The target is the anti-sigma factor antagonist: MTFSLNVENESPSRTTLHLHGRLDAQTFNEFDLAMLDVLPGLPEGGTVVLDLSALAYISSAGLRSIAKIRRTMRARNGHTLLLNPQPQVRKVFDIVKAVPLNEVFANAQELDEYLDHMQRQITGDEPASHS

The starting binder is a nanobody, numbered sequentially along its chain: EVQLVESGGGVVQPGGSLRLSCAASGFTLSSHDLYWYRQAAGIERELIASIIYNVLIRYVDSVKGRFTISRDNSENTMYLQMNSLRAEDTGLYYCAANRIGLRGPENLEKYGYWGQGTLVTVSS

The two are predicted to dock like this:
């Protein structure tokens, strides 16, 4: 499978999701549906933890999925924690925080081409940058 | 016609391994939530592993780390790899599938597809 997640209920108020693979345009819909199954199991004020240590790639679709989780949890006075992103995924989060993407990129495809390039550069697909 | 057919059951010693298969016909596994249940004598069927929305994998605590659910869409077959088997794993193992969107035990019982079961016996 190109994307999967395992659920670990650490306590009645804390659930950890271990993400594996790629969270992108081909996988975000299933991830969103899975979150509709998982998040209602948490009480008011609960915490969802996204373990990103095995997540190799994220696109703009994946970023929107995480934003939905954050909004859902905030509405319930809860918390969303993102743990151990790989360097290329962390770079995407840094870019999104620093750049008003809807004012710079004409569409989702253009944004994703840029994010894909940056992630490849960090993973070593751009030899001048890392070697 | 719709069918789910389990295979791979048998007799195995404690600590051993078995791989169960569940072949689907009449529908595609990728359009369904997928389940493995087991039933020991005198006990209700127990959900032990599932794949929901093609990506969300869950296990009951008693099998975590020992059993792995998977599927192969090209063979339209799902699997249960069972390692480190124990006497308490003895029972009839059923695969089940329900259309994505018809979740919950009531919907699975009412609308789901079920195999007929394959027997796993763990004994010395």
């Amino acid at each position: 499978m190109t994307f999967s997640l395992n659920v670990e209920n650490e306590s009645p108020s804390r659930t950890t999701l271990h993400l594996h693979g790629r969270l992108d345009a081909q996988t975000f819909n299933e991830f969103d549906l899975a979150m509709l199954d998982v998040l209602p199991g948490l009480p008011e004020g609960g915490t969802v933890v996204l373990d990103l240590s095995a997540l190799a790639y994220i696109s703009s679709a994946g970023l929107r999925s995480i934003a939905k989780i954050r909004r859902t949890m905030r509405a319930r006075n809860g918390h969303t924690l993102l743990l151990n992103p790989q360097p290329q995924v962390r770079k995407v989060f840094d870019i999104v925080k620093a750049v008003p993407l809807n004012e710079v990129f004409a569409n989702a495809q253009e944004l994703d081409e840029y994010l894909d390039h940056m992630q490849r550069q960090i993973t070593g697909d751009e030899p001048a940058s890392h070697s | 016609e719709v069918q789910l057919v389990e295979s791979g059951g048998g007799v195995v010693q404690p600590g051993g391994s078995l791989r169960l298969s569940c072949a689907a016909s009449g529908f595609t596994l990728s359009s369904h939530d997928l389940y493995w249940y087991r039933q020991a004598a005198g006990i209700e069927r127990e959900l032990i592993a599932s794949i929901i929305y093609n990506v969300l994998i869950r296990y009951v605590d008693s099998v975590k780390g020992r059993f792995t659910i998977s599927r192969d869409n090209s063979e339209n077959t799902m699997y249960l790899q069972m390692n480190s088997l124990r006497a308490e794993d003895t029972g009839l193992y059923y695969c089940a599938a329900n259309r994505i969107g018809l979740r919950g035990p009531e919907n699975l019982e009412k609308y789901g597809y079920w195999g007929q079961g394959t027997l796993v016996t763990v004994s010395s």

All structures and binding outcomes here are computed, and none comes from an assay.

Q: The first candidate is I57Q. Binder I57, in CDR2, makes a backbone-to-backbone hydrogen bond with target L5, on a strand. Is the variant predicted to hold onto the target as well as before?

A: No, it is predicted to hold on less well, and the starting design stays the incumbent. No reliable pose emerges. Glutamine can make the same backbone bond, so perhaps its polar side chain supports the pairing less well.

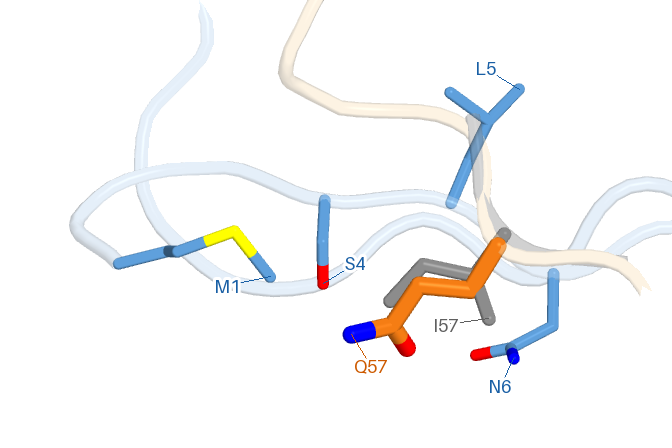
I57Q overlaid on the incumbent's pose, with the old side chain gray, the new one orange, and target M1, S4, L5 and N6 blue. The close-ups each come from a single predicted structure, whose polar contacts are dashed; the text goes by what most predictions agree on, which may be fewer bonds.

Q: Binder Y53, in CDR2, rests against L33 and A34 on a target helix. Which direction does predicted affinity move with Y53N?

A: Sharply downward in the prediction, and the binder's placement becomes uncertain. Small, polar asparagine probably cannot cover the nonpolar patch as the aromatic ring does.

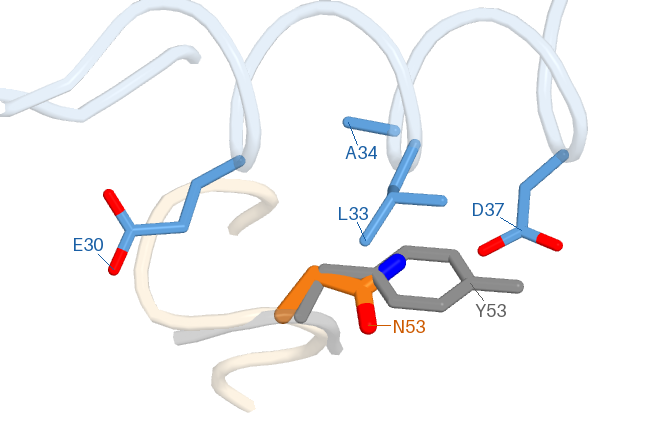
Y53N with target E30, L33, A34 and D37.

Q: Binder R99, in CDR3, has no steady contact with the target. Is R99P predicted to be a worse binder than the incumbent?

A: Yes, it is predicted to bind far worse, with no dependable pose. The contacts do not explain this, though proline restricts the backbone and might distort the loop.

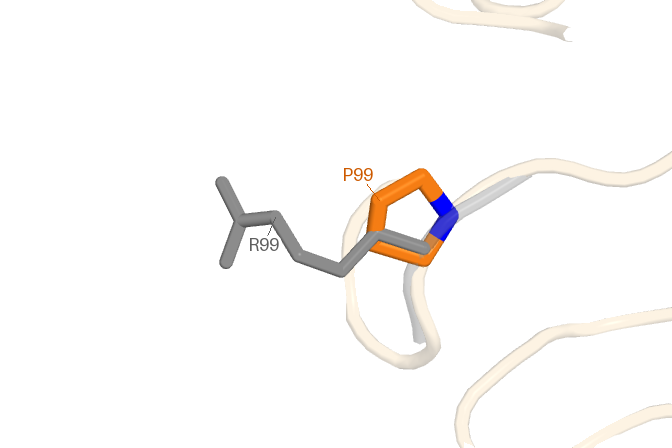
R99P overlaid on the incumbent's pose, with no target residue near enough to draw.

Q: I only have budget for mutations predicted to improve binding. Does K110Y, at another CDR3 position without lasting target contact, qualify?

A: It doesn't; predicted binding falls steeply. The candidate cannot be placed with confidence, and no lost lysine contact accounts for the drop.

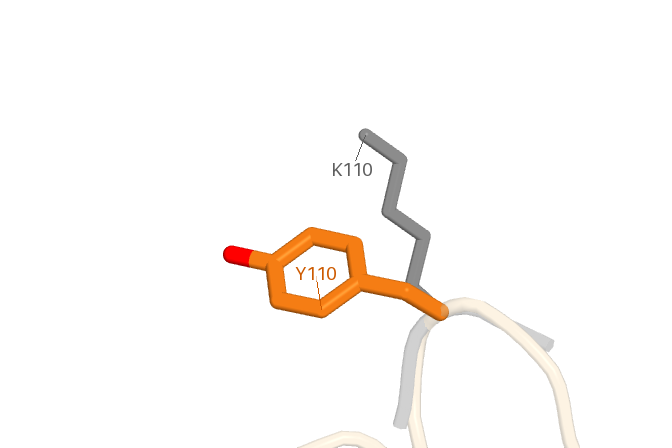
K110Y overlaid on the incumbent's pose, with no target residue close enough to show.

Q: Binder I57 meets the target through its backbone bond with L5. Does I57L reduce predicted affinity?

A: No, predicted affinity seems to increase, and I57L becomes the incumbent. L57 keeps that bond, adds a backbone hydrogen bond with target V7, and nestles against S4, L5 and N6. Leucine branches farther from the backbone than isoleucine, which may let it fit along the target strand while the backbones pair more fully.

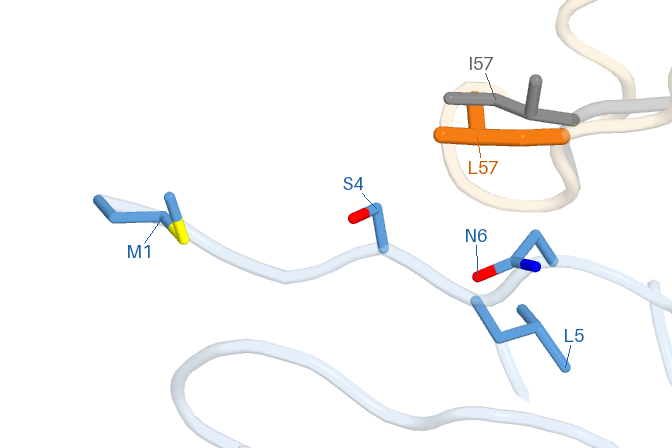
I57L with target M1, S4, L5 and N6.

Q: Binder N98, in CDR3, makes no consistent target contact. Is N98L likely to harm modelled binding?

A: No, it is predicted to be about neutral, and it is not carried forward. Leucine does not engage the target either, which probably explains why little changes.

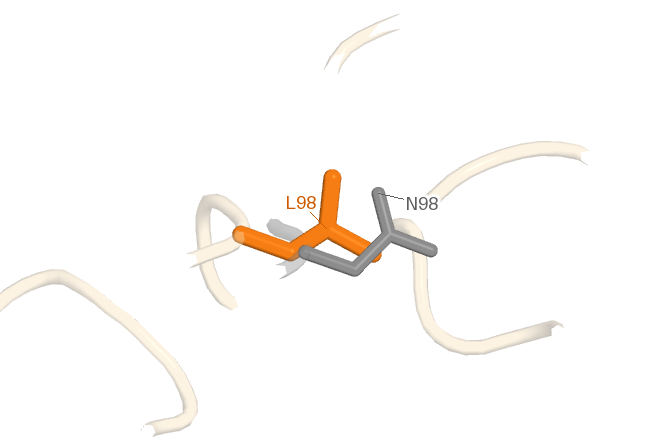
N98L, with no target residue near enough to draw.

Q: Binder I52, in CDR2, only grazes D37 on the target helix. Is the I52K variant expected to hold on as well as the incumbent?

A: Yes, and it is predicted to hold even better, so the incumbent is now I52K+I57L. K52 forms a salt bridge with target D37. Binder Y53 also gains a hydrogen bond to D37, while binder R103 loses its salt bridge there. A positive charge likely suits this acidic neighbor better than a hydrocarbon does, enough to outweigh the loss.

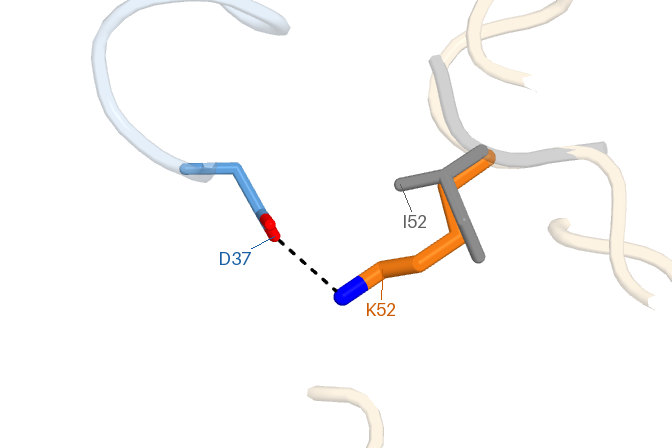
I52K with target D37.

Q: Binder L56, in CDR2, touches L5 and V7 on the target strand and A34, D37 and V38 on the helix. Which way does computed affinity move with L56I?

A: Computed affinity moves far downward, and no trustworthy pose remains. Isoleucine matches leucine in size and is also nonpolar, so shape is the likely problem: branching beside the backbone may fit poorly between strand and helix.

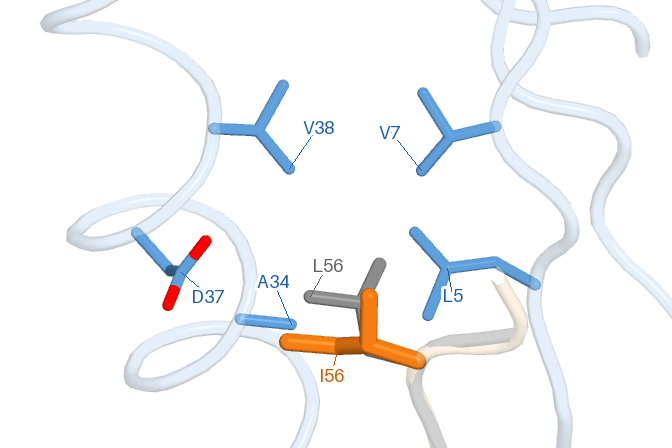
L56I overlaid on the incumbent's pose, with target L5, V7, A34, D37 and V38.

Q: Binder L57 lies against target S4, L5 and N6, with backbone bonds to L5 and V7. Is L57S predicted to make a worse binder?

A: Yes, it is predicted to bind worse. Serine keeps the backbone pairing and the N6 contact, and adds a hydrogen bond to the L5 backbone, but the packing against S4 and L5 disappears. Leucine's nonpolar bulk seems worth more than the added bond.

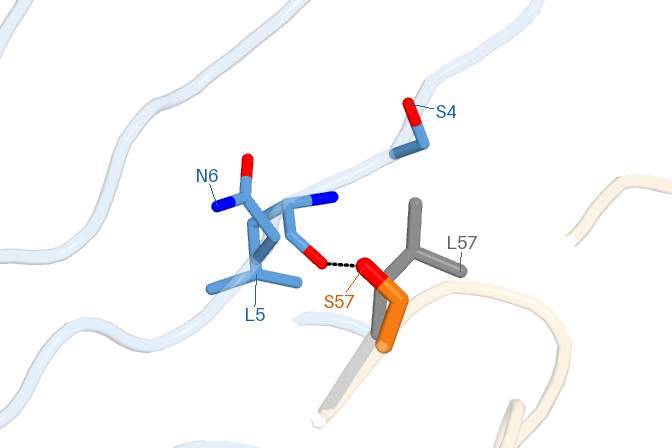
L57S with target S4, L5 and N6.

Q: Binder L56 sits among target L5, V7, A34, D37 and V38. If my budget covers only predicted gains, does L56F qualify?

A: It doesn't; predicted binding drops greatly, leaving the pose unresolved. The rigid ring may be too large for this space, and being hydrophobic is apparently not enough.

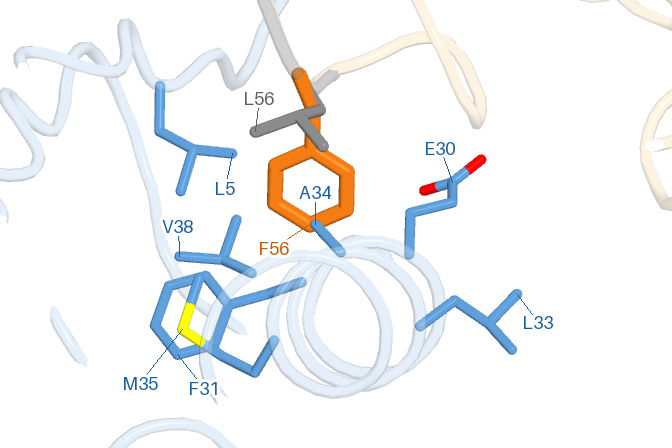
L56F overlaid on the incumbent's pose, with target residues including L5, F31, A34 and V38.

Q: Binder R58, in CDR2, leans on target V7 and forms a salt bridge with D37. Does R58W reduce modelled affinity?

A: Yes, modelled affinity seems to decrease. Tryptophan still touches V7 but cannot form the salt bridge. Binder Y53 also loses its hydrogen bond to D37, binder L56 its contact with D37, and framework R71 its contact with target M1. Removing the charge plausibly loosens the arrangement around D37.

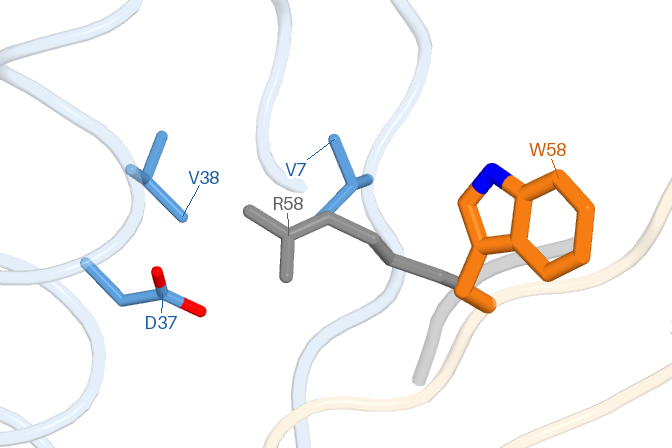
R58W with target V7, D37 and V38.

Q: Binder V55, in CDR2, tucks against target F3, L5 and E30 and pairs its backbone with L5. Is V55R likely to harm predicted binding?

A: Yes, it is predicted to be very harmful. There is no reliable pose to inspect, but a long, charged side chain probably fits badly beside nonpolar F3 and L5, even with acidic E30 nearby.

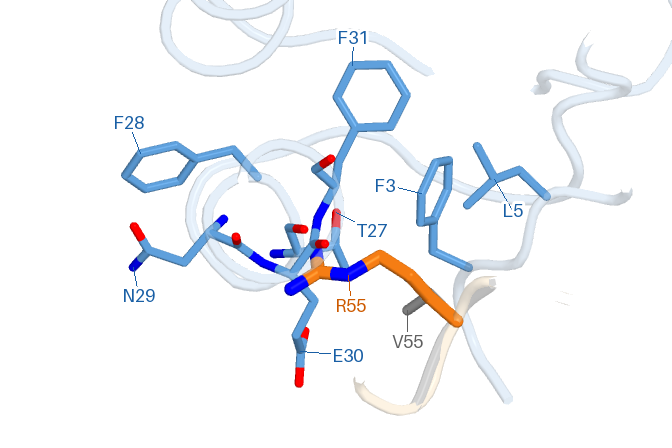
V55R overlaid on the incumbent's pose, with target residues including F3, L5, E30 and F31.

Q: V55K replaces the same binder valine beside target F3, L5 and E30. Is this candidate predicted to hold on as well as the incumbent?

A: No, its predicted hold is far weaker and its placement unclear. Lysine is slimmer than arginine, but likely brings the same problems of length and charge.

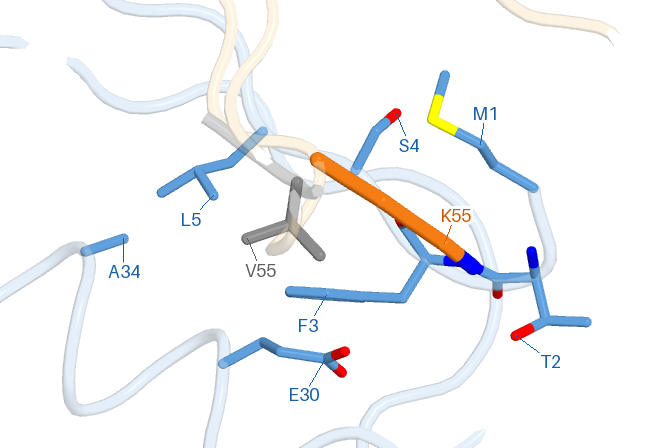
V55K overlaid on the incumbent's pose, with target residues including F3, L5, E30 and A34.

Q: V55H puts a ring where that valine meets target F3, L5 and E30. Which direction does predicted affinity move?

A: The prediction moves steeply downward, again without a convincing pose. Histidine is often neutral, so size and polarity may explain the losses at this position better than charge alone.

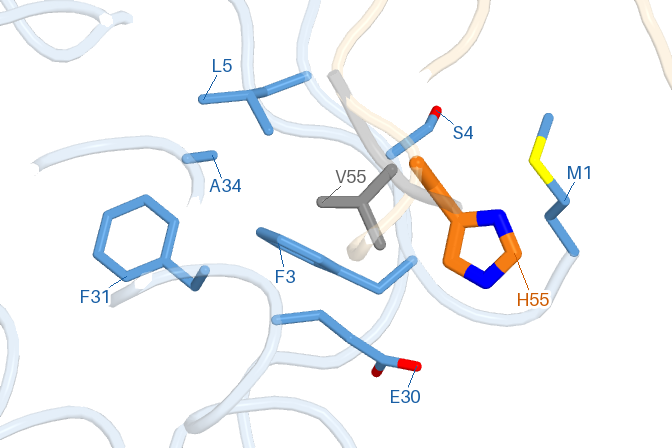
V55H overlaid on the incumbent's pose, with target residues including F3, L5, E30 and F31.

Q: Binder R58 contacts target V7 and pairs its charge with D37. Is R58F expected to bind worse than the incumbent?

A: Yes, it is expected to bind worse. Phenylalanine finds no stable target contact. Binder L56 loses its packing against D37, and binder L57 against L5 and N6. Binder R103 regains its salt bridge with D37, but that apparently cannot replace what arginine supplies at position 58.

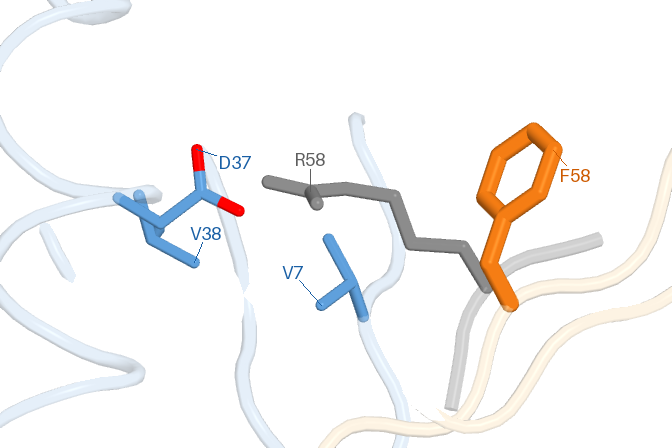
R58F with target V7, D37 and V38.

Q: Binder Y59, in CDR2, rests on target N6. With a budget for predicted improvements only, does Y59Q qualify?

A: It doesn't; predicted binding goes down. Glutamine hydrogen-bonds to N6, and binder L57 gains a backbone hydrogen bond to N6 but loses its packing against target L5. As with L57S, new polar bonds seem not to repay lost packing.

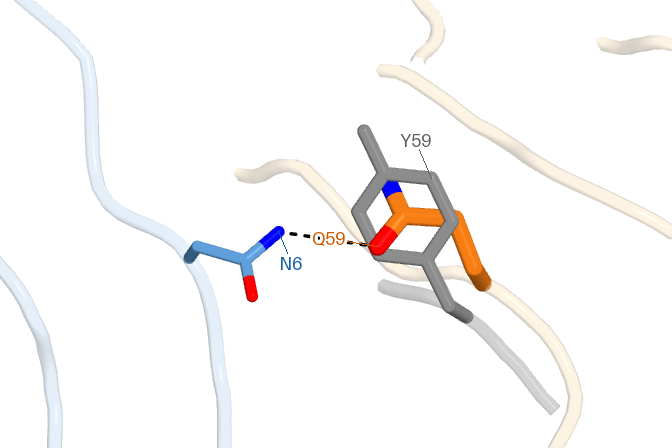
Y59Q with target N6.

The best design is I52K+I57L, predicted to bind far better than the start, with moderate confidence in its modelled interface: EVQLVESGGGVVQPGGSLRLSCAASGFTLSSHDLYWYRQAAGIERELIASIKYNVLLRYVDSVKGRFTISRDNSENTMYLQMNSLRAEDTGLYYCAANRIGLRGPENLEKYGYWGQGTLVTVSS

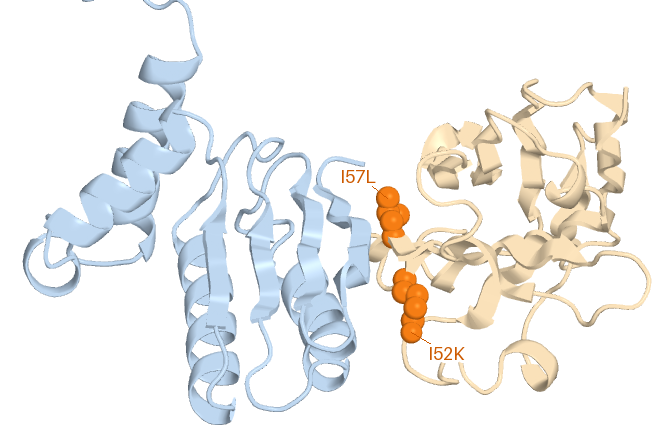
The whole final complex, with the target pale blue, the binder pale orange, and the side chains from I52K+I57L as orange spheres.

The predictions favor a binder whose CDR2 pairs with the target strand at L5 and V7 while covering the neighboring helix. On the binder, they prefer compact valine at 55, leucine at 56 and 57, and tyrosine at 53 and 59. Target D37 is best met by positive charges at binder positions 52 and 58, along with a hydrogen bond from Y53.

They disfavor larger polar or charged side chains at binder position 55, different branching or a ring at 56, aromatics at 58, and trading packing for polar groups at 53, 57 or 59. They also argue against R99P and K110Y in CDR3, where predicted binding suffers greatly even though the original residues make no steady contact with the target.